The surface covered by the nanobody lay across helices, strands and loops of a polymerase beta nucleotidyltransferase domain-containing protein from the Terrabacteria group. It combined a hydrophobic patch with several acidic side chains. All structures and binding effects described here were inferred by computation, not observed.

Target: MKNIETIALEVINEYPIKRAAFFGSAARGDMTATSDIDMLVEFLPDTRGILFFSLQIDLEEAFNRTVDLITFDALQHEAKEQFKKNVRQDVRIIYEREN

Starting nanobody: QVQLQESGGGLVQPGGSLRLSCAASGRVPSIRQASWFRQAPGKEREFVAVANWRLGYSFYADSVQGRFTVSRDDAKNTVYLQMNSLKPEDTAVYYCAIRIVGPDEPGVTYWGQGTQVTVSA

Modelled complex:
């Protein structure tokens, strides 16, 4: 069985992603067999928004689990401060494009 | 197992408003996320809006930011797209996509059939 990082990277490599991270239980390492996978992504500039939806579907197929996906931009503009704090406490970067 | 029925489209003058509805029937344990897309004749389908109710965020295409709002009514298993200050360039077929999640099962995304919105003088 591949670990969740390896599974995520196989999908992410097909997308114009600048960075990707887990948050929540996936980042903490305390997932259960039925836990959702929470991910944070940043697309390269000028990426069409429909790719967000496509990425989410592909990740869900690859994990065979529910994936909740949010972008760094959406997180930054979110007005709910407690949500932003919760996400930022448990972020684990799994992919970052060097340039 | 889940069927979506879209409604609320039609013909409207520039500056007008419409509220699109996307009602889910069948086994609907929880609506986790809803997305709206649109497709104008001769163009590719484009993203309009998304709301995720577990994480509590929404995000909109730049072209509709500030004019469109996604919401839901859990009692009716219905998702809405409120469209204000409509412009001729908003003319398109609008599609909802609803991600439904139940206990101990992966989320499944269902698509609506599309509803026409026409904005013309």
């Amino acid at each position: 069985m591949k670990n969740i990082e390896t599974i995520a990277l196989e999908v992410i490599n097909e997308y114009p992603i600048k960075r990707a991270a887990f948050f929540g239980s996936a980042a903490r390492g305390d997932m259960t067999a039925t836990s959702d996978i929470d991910m944070l992504v940043e697309f390269l500039p000028d990426t069409r928004g429909i790719l967000f939806f496509s990425l989410q579907i592909d990740l869900e197929e690859a994990f065979n689990r529910t994936v909740d996906l949010i972008t760094f931009d959406a997180l930054q503009h979110e007005a709910k401060e407690q949500f932003k704090k919760n996400v930022r406490q448990d972020v684990r970067i799994i992919y970052e494009r060097e340039n | 197992q889940v069927q979506l029925q879209e409604s609320g489209g039609g013909l409207v003058q520039p500056g007008g408003s419409l509220r699109l509805s996307c009602a889910a029937s069948g086994r609907v344990p929880s609506i986790r996320q809803a997305s709206w897309f649109r497709q104008a004749p001769g163009k590719e389908r484009e993203f309009v809006a998304v709301a995720n109710w577990r994480l509590g965020y929404s995000f909109y295409a730049d072209s509709v930011q500030g004019r469109f709002t996604v919401s839901r009514d859990d009692a009716k298993n219905t998702v809405y797209l409120q469209m204000n200050s409509l412009k001729p360039e908003d003319t398109a077929v609008y599609y909802c996509a609803i991600r439904i999640v139940g206990p101990d099962e992966p989320g499944v995304t269902y698509w609506g059939q599309g509803t026409q919105v026409t904005v013309s003088a």

Residues are numbered sequentially along each chain, not by an antibody scheme. At the start, the nanobody's CDR1 and CDR2 loops reached the target's Asp36, Asp38 and Asp68, its framework covered Ile50 and Phe53, and CDR3 lay near Glu60 and Thr66. Each design was made from, and compared with, the best so far, called the parent.

## Design 1: R32K and G56R

With R32K in CDR1 and G56R in CDR2, predicted binding was greatly reduced. The parent's Arg32 formed salt bridges with target Asp36 and Asp68, while Gly56 grazed Glu78 and Lys80. The variant could not be placed reliably, so shortening the first side chain and enlarging the second both remained suspects.

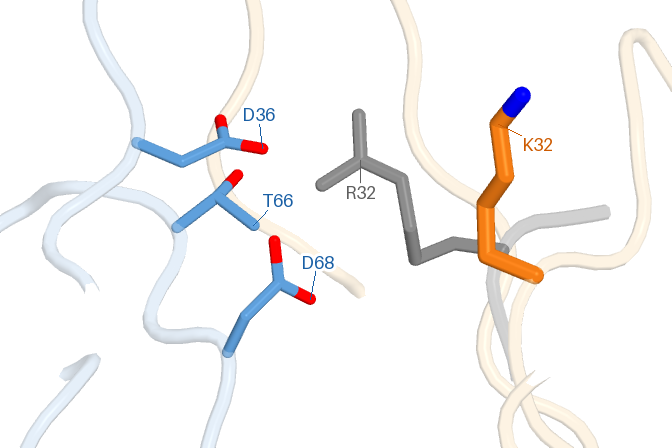
R32K near target Asp36, Thr66 and Asp68, with the old side chain gray, the new one orange and target residues blue. Throughout, dashed lines are the polar contacts of just the one model drawn; the description keeps to bonds found in a majority of the models.

## Design 2: F59W and G107E

F59W in CDR2 and G107E in CDR3 made the modelled interaction weaker, and its geometry uncertain. Phe59 had only brushed target Ala74, and the backbone of Gly107 had hydrogen-bonded to Thr66. Glutamate there might have been repelled by the target's Glu60.

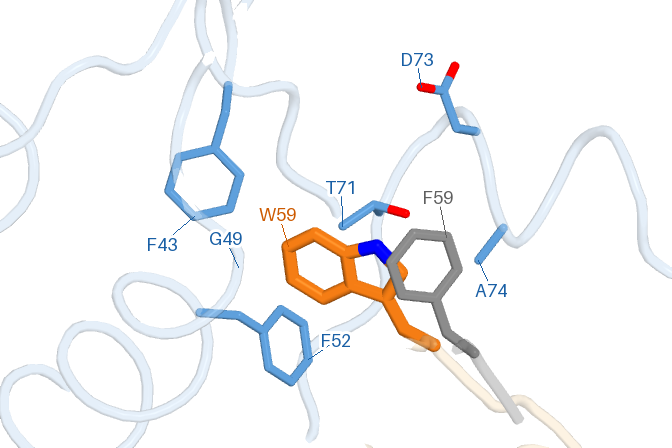
F59W near target Phe52, Thr71, Asp73 and Ala74.

## Design 3: F59T, E105G and T109W

Predicted affinity was higher with F59T in CDR2 and E105G and T109W in CDR3. Positions 59 and 105 remained marginal contacts. Thr109 had rested against target Phe53; tryptophan kept that contact, reached Ile57 and hydrogen-bonded to Glu60. Its large ring and polar NH plausibly suited this mixed surface, although its contribution was not isolated. This design became the parent.

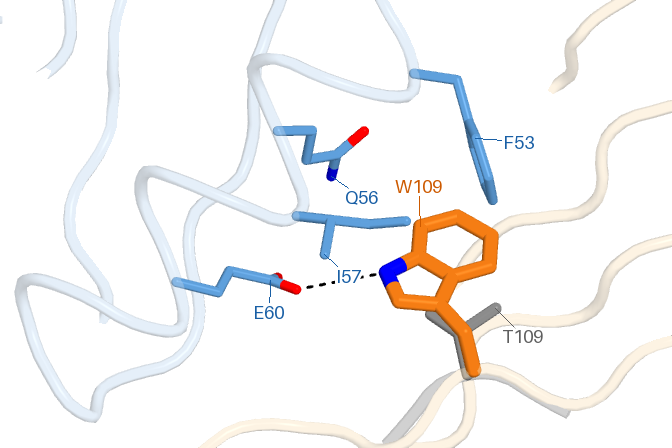
T109W beside target Phe53, Gln56, Ile57 and Glu60.

## Design 4: R54A and L55F

The CDR2 substitutions R54A and L55F were together predicted to be very harmful. Arg54 had paired with target Asp36, Asp38 and Asp68, and Leu55 had nestled against Phe23, Asp68, Ile70 and Phe83. No dependable complex emerged. Alanine cannot form salt bridges, and phenylalanine may have crowded the leucine's site.

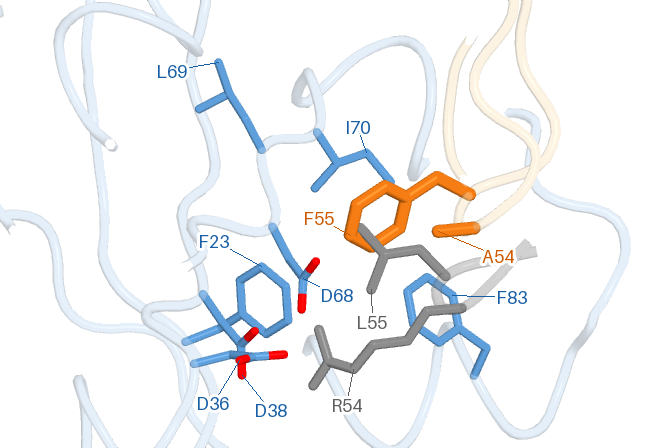
R54A and L55F near target Phe23, Asp36, Asp38, Asp68, Ile70 and Phe83.

## Design 5: G56R, Y57K and G107P

Combining G56R and Y57K in CDR2 with G107P in CDR3 sharply reduced predicted binding. Both glycines had made only light contact, but Tyr57 had hydrogen-bonded to the backbone of target Leu69 and lain against Ile70 and Glu78. Losing that ring was one possible cause, though the variant's position was unresolved.

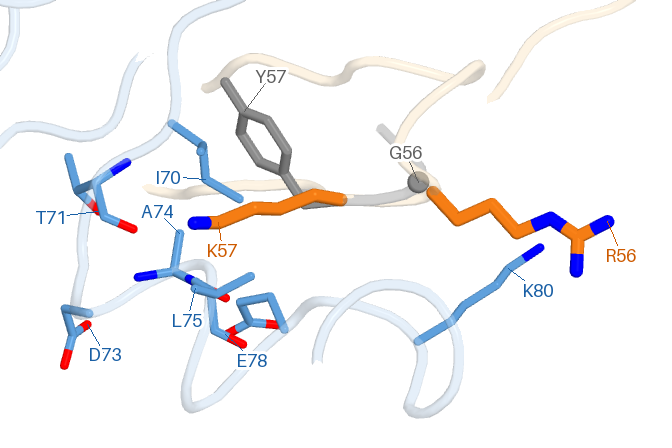
Y57K and G56R, laid onto the parent's pose, near target Ile70, Ala74, Glu78 and Lys80.

## Design 6: L55Y and P106R

The modelled interaction became much weaker with L55Y in CDR2 and P106R in CDR3, leaving no trustworthy arrangement. Leu55 had occupied its largely hydrophobic site, and Pro106 had leaned on target Asn64 and Arg65. Tyrosine may have been too bulky, or the new arginine repelled by Arg65.

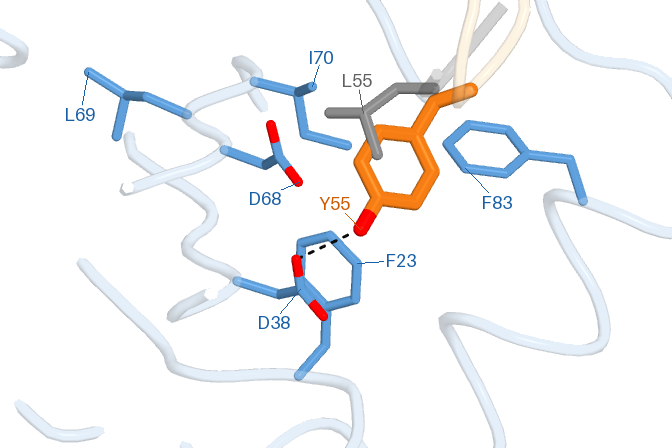
L55Y among target Phe23, Asp68, Ile70 and Phe83.

## Design 7: R54K

R54K alone, in CDR2, lowered predicted affinity. Lysine retained the salt bridges to target Asp36, Asp38 and Asp68, so the contacts did not explain the decline. Arginine's broad guanidinium group may span clustered carboxylates better than lysine's compact amine.

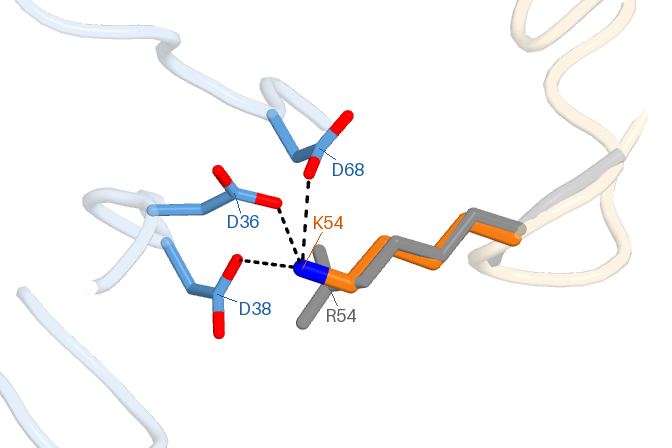
R54K facing target Asp36, Asp38 and Asp68.

## Design 8: S58T and R99Y

For S58T in CDR2 with R99Y in CDR3, predicted binding was far poorer. Ser58 had scarcely met target Glu78, whereas Arg99 had lain against Glu60 and formed a salt bridge with it. Tyrosine removed that charge and introduced a rigid ring, but without a credible complex the cause stayed open.

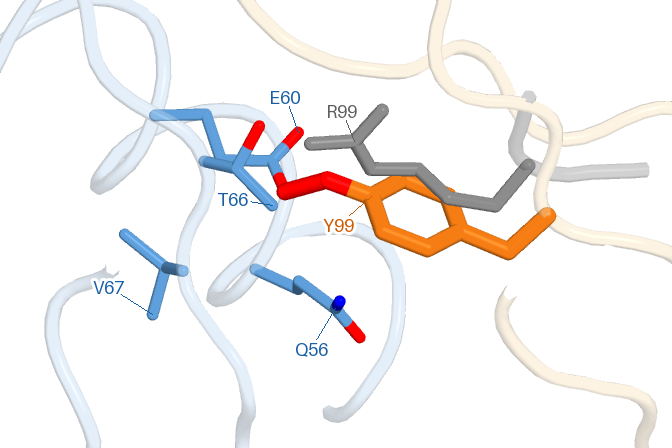
R99Y near target Gln56, Glu60, Thr66 and Val67.

## Design 9: R99S

By itself, R99S in CDR3 was predicted to be severely harmful, and the nanobody had no well-defined placement. Serine gave up both the charge and the long aliphatic stem that had met target Glu60. Either loss could have mattered.

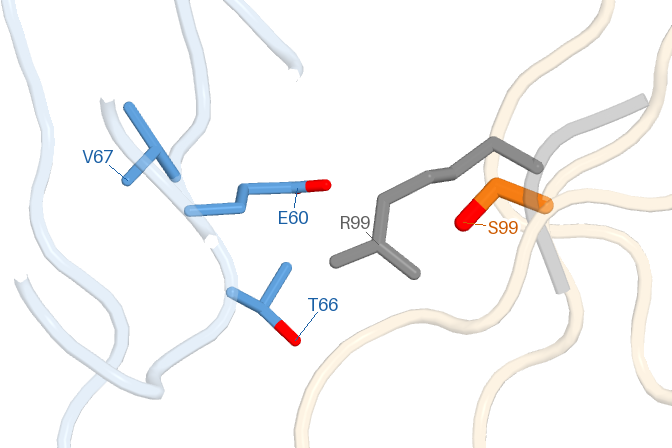
R99S near target Glu60, Thr66 and Val67.

## Design 10: R32Y and W109F

Predicted affinity fell steeply with R32Y in CDR1 and W109F in CDR3, and no reliable binding mode appeared. Tyrosine could not reproduce Arg32's salt bridges to target Asp36 and Asp68. Phenylalanine might still cover Phe53 and Ile57, but lacked Trp109's hydrogen-bond donor for Glu60.

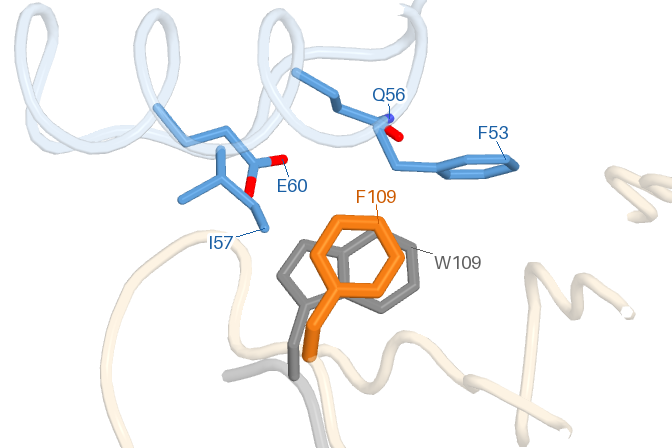
W109F beside target Phe53, Gln56, Ile57 and Glu60.

## Design 11: P106N and G107P

P106N and G107P, which moved a proline one place along CDR3, made the modelled interaction stronger. Asn106 touched target Asn64 and Arg65 more lightly than proline had, while Pro107 settled against Glu60, Arg65 and Thr66, where glycine had made little contact. Elsewhere, the nanobody's Ser35, Arg54 and Thr59 gained packing against Phe53, Asp36 and Ala74, respectively. The pair may have seated the loop better, and both were carried forward.

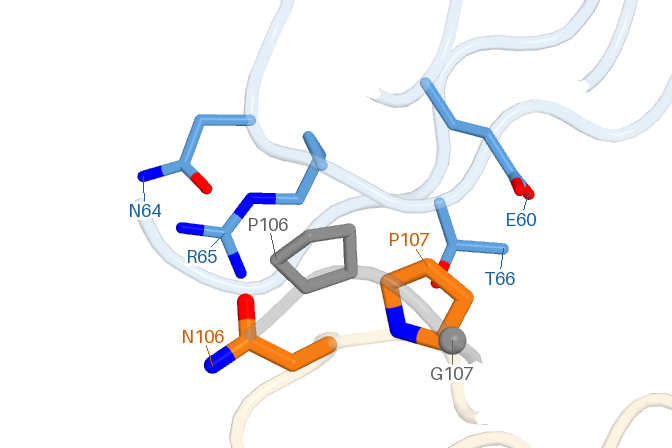
P106N and G107P beside target Glu60, Asn64, Arg65 and Thr66.

## Design 12: V50L and D104S

Predicted binding was essentially unchanged by V50L in CDR2 and D104S in CDR3. Leucine extended valine's contact with target Phe53 to Phe52, while serine lost a faint contact with Thr34. The nanobody's Tyr57 gained packing on Ala74, but Thr59 lost it, and Arg54 no longer packed against Asp68. Gains and losses apparently balanced, and the parent was retained.

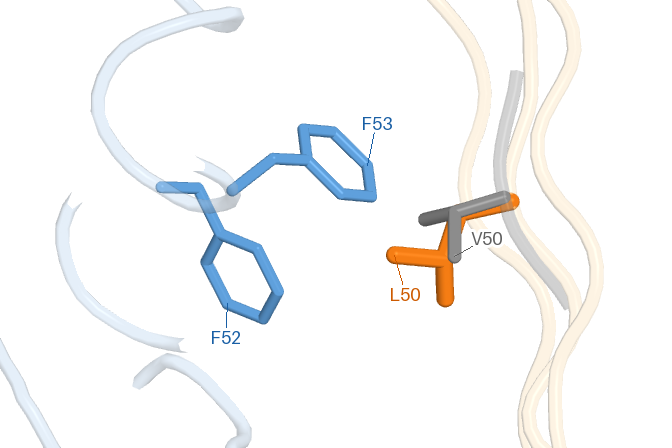
V50L beside target Phe52 and Phe53.

## Design 13: R99L

The single CDR3 substitution R99L was predicted to be helpful. Arginine had formed salt bridges with target Glu60 and Asp68 and a hydrogen bond to the Val67 backbone. Leucine only skimmed Gln56, Glu60 and Thr66, although framework Trp111 gained contact with Ile57.

These contacts did not readily explain the gain. Leucine may have filled space that serine left empty, without tyrosine's bulk or the cost of burying a charge, but those residues were tried with a different CDR3. This design became the parent.

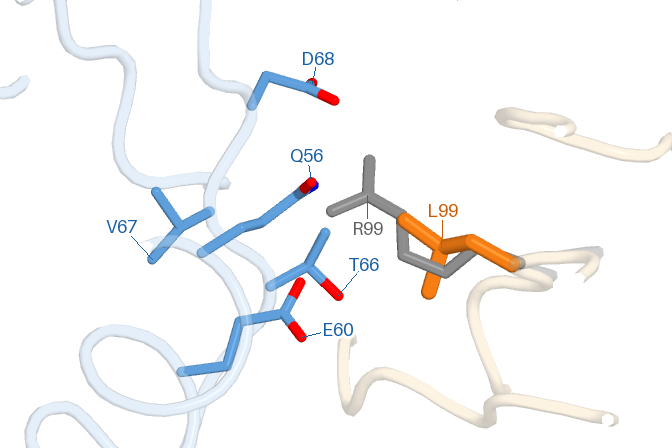
R99L near target Gln56, Glu60, Thr66, Val67 and Asp68.

## Design 14: N52R and P107T

N52R in CDR2 and P107T in CDR3 greatly weakened the modelled interaction. Asn52 had hydrogen-bonded to target Asp68, and Pro107 had fitted against Glu60, Arg65 and Thr66. The variant's placement was uncertain. Another arginine may have crowded Asp68, or threonine may have loosened the loop.

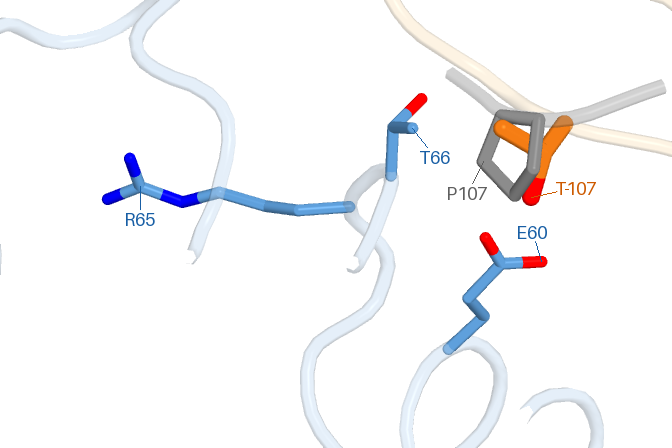
P107T near target Glu60, Arg65 and Thr66.

## Design 15: R54K and G105P

With R54K in CDR2 and G105P in CDR3, predicted affinity was much lower. Lysine again kept the salt bridges, but no longer packed against target Asp36. Gly105's backbone hydrogen bonds to Thr66 vanished with proline, which lacks an amide hydrogen, and contacts around Phe53 rearranged. Proline probably added to the penalty seen earlier for lysine alone.

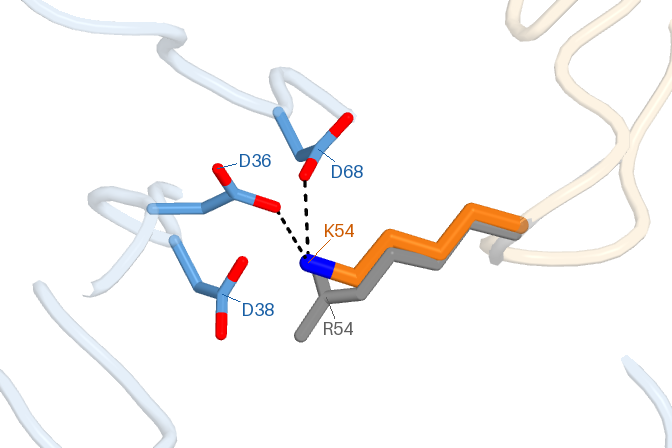
R54K beside target Asp36, Asp38 and Asp68.

## Design 16: P29S and N106P

P29S in CDR1 together with N106P in CDR3 was predicted to be strongly harmful. Position 29 had no lasting target contact before or after, and position 106 still just brushed Thr66. Packing shifted around target Phe53, and framework Arg45 lost its backbone hydrogen bond to Arg48, suggesting an indirect effect.

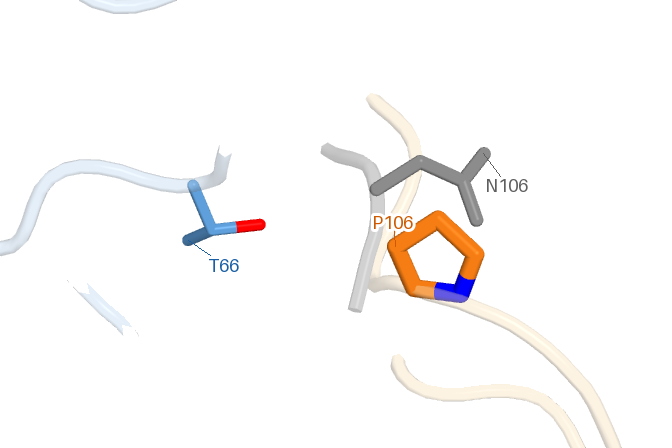
N106P near target Thr66.

## Design 17: P29S

P29S alone also reduced predicted binding greatly, leaving no convincing complex. It could therefore have accounted for the preceding result. Since Pro29 made no steady contact, its role was unexplained; its ring may have held CDR1 in a shape that positioned Arg32.

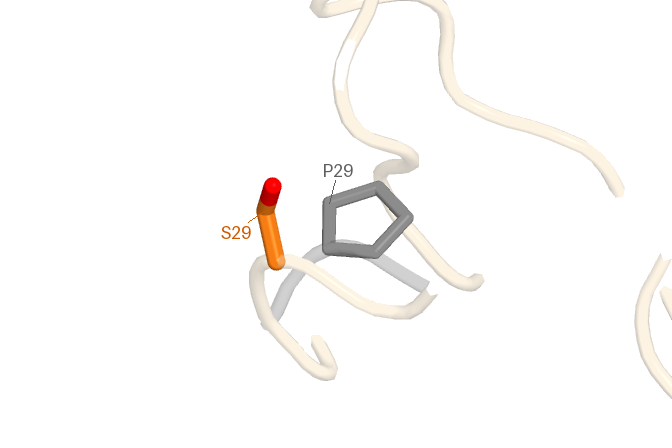
P29S, with no target residue close enough to be drawn.

## The resulting nanobody

Design 13 was the best overall, carrying F59T, R99L, E105G, P106N, G107P and T109W. Its interface was modelled with confidence, and its predicted binding was far better than at the start.

Final nanobody: QVQLQESGGGLVQPGGSLRLSCAASGRVPSIRQASWFRQAPGKEREFVAVANWRLGYSTYADSVQGRFTVSRDDAKNTVYLQMNSLKPEDTAVYYCAILIVGPDGNPVWYWGQGTQVTVSA

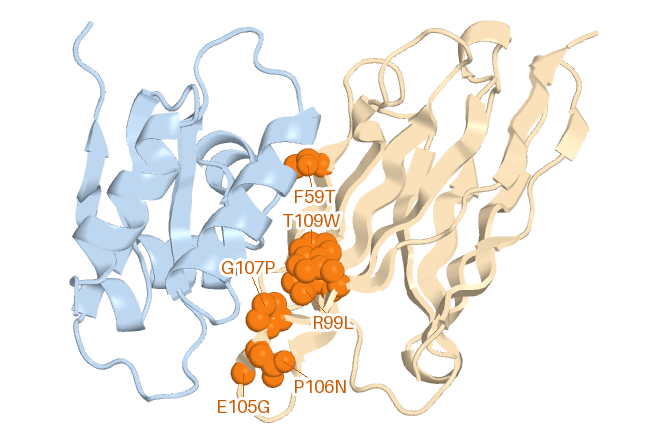
The final complex, with the target pale blue, the nanobody pale orange and the changed side chains as orange spheres.

The predictions favored meeting the target's Asp36, Asp38 and Asp68 with arginines at nanobody positions 32 and 54, supported by Asn52. Beside them, the best design kept Leu55 against Phe23, Ile70 and Phe83, and Tyr57 along Leu69 and Ile70. The nanobody's Phe37, Phe47 and Val50 gave hydrophobic cover to Phe53. In CDR3, the favored combination was leucine at 99, glycine at 105 for backbone bonding to Thr66, proline at 107, and tryptophan at 109 to reach Ile57 and Glu60.

The clearest substitutions to avoid, each tested alone, were lysine at 54, serine at 99 and serine at 29. Aromatic residues at 55 and arginine at 56 were also disfavored, though only in combination with other substitutions.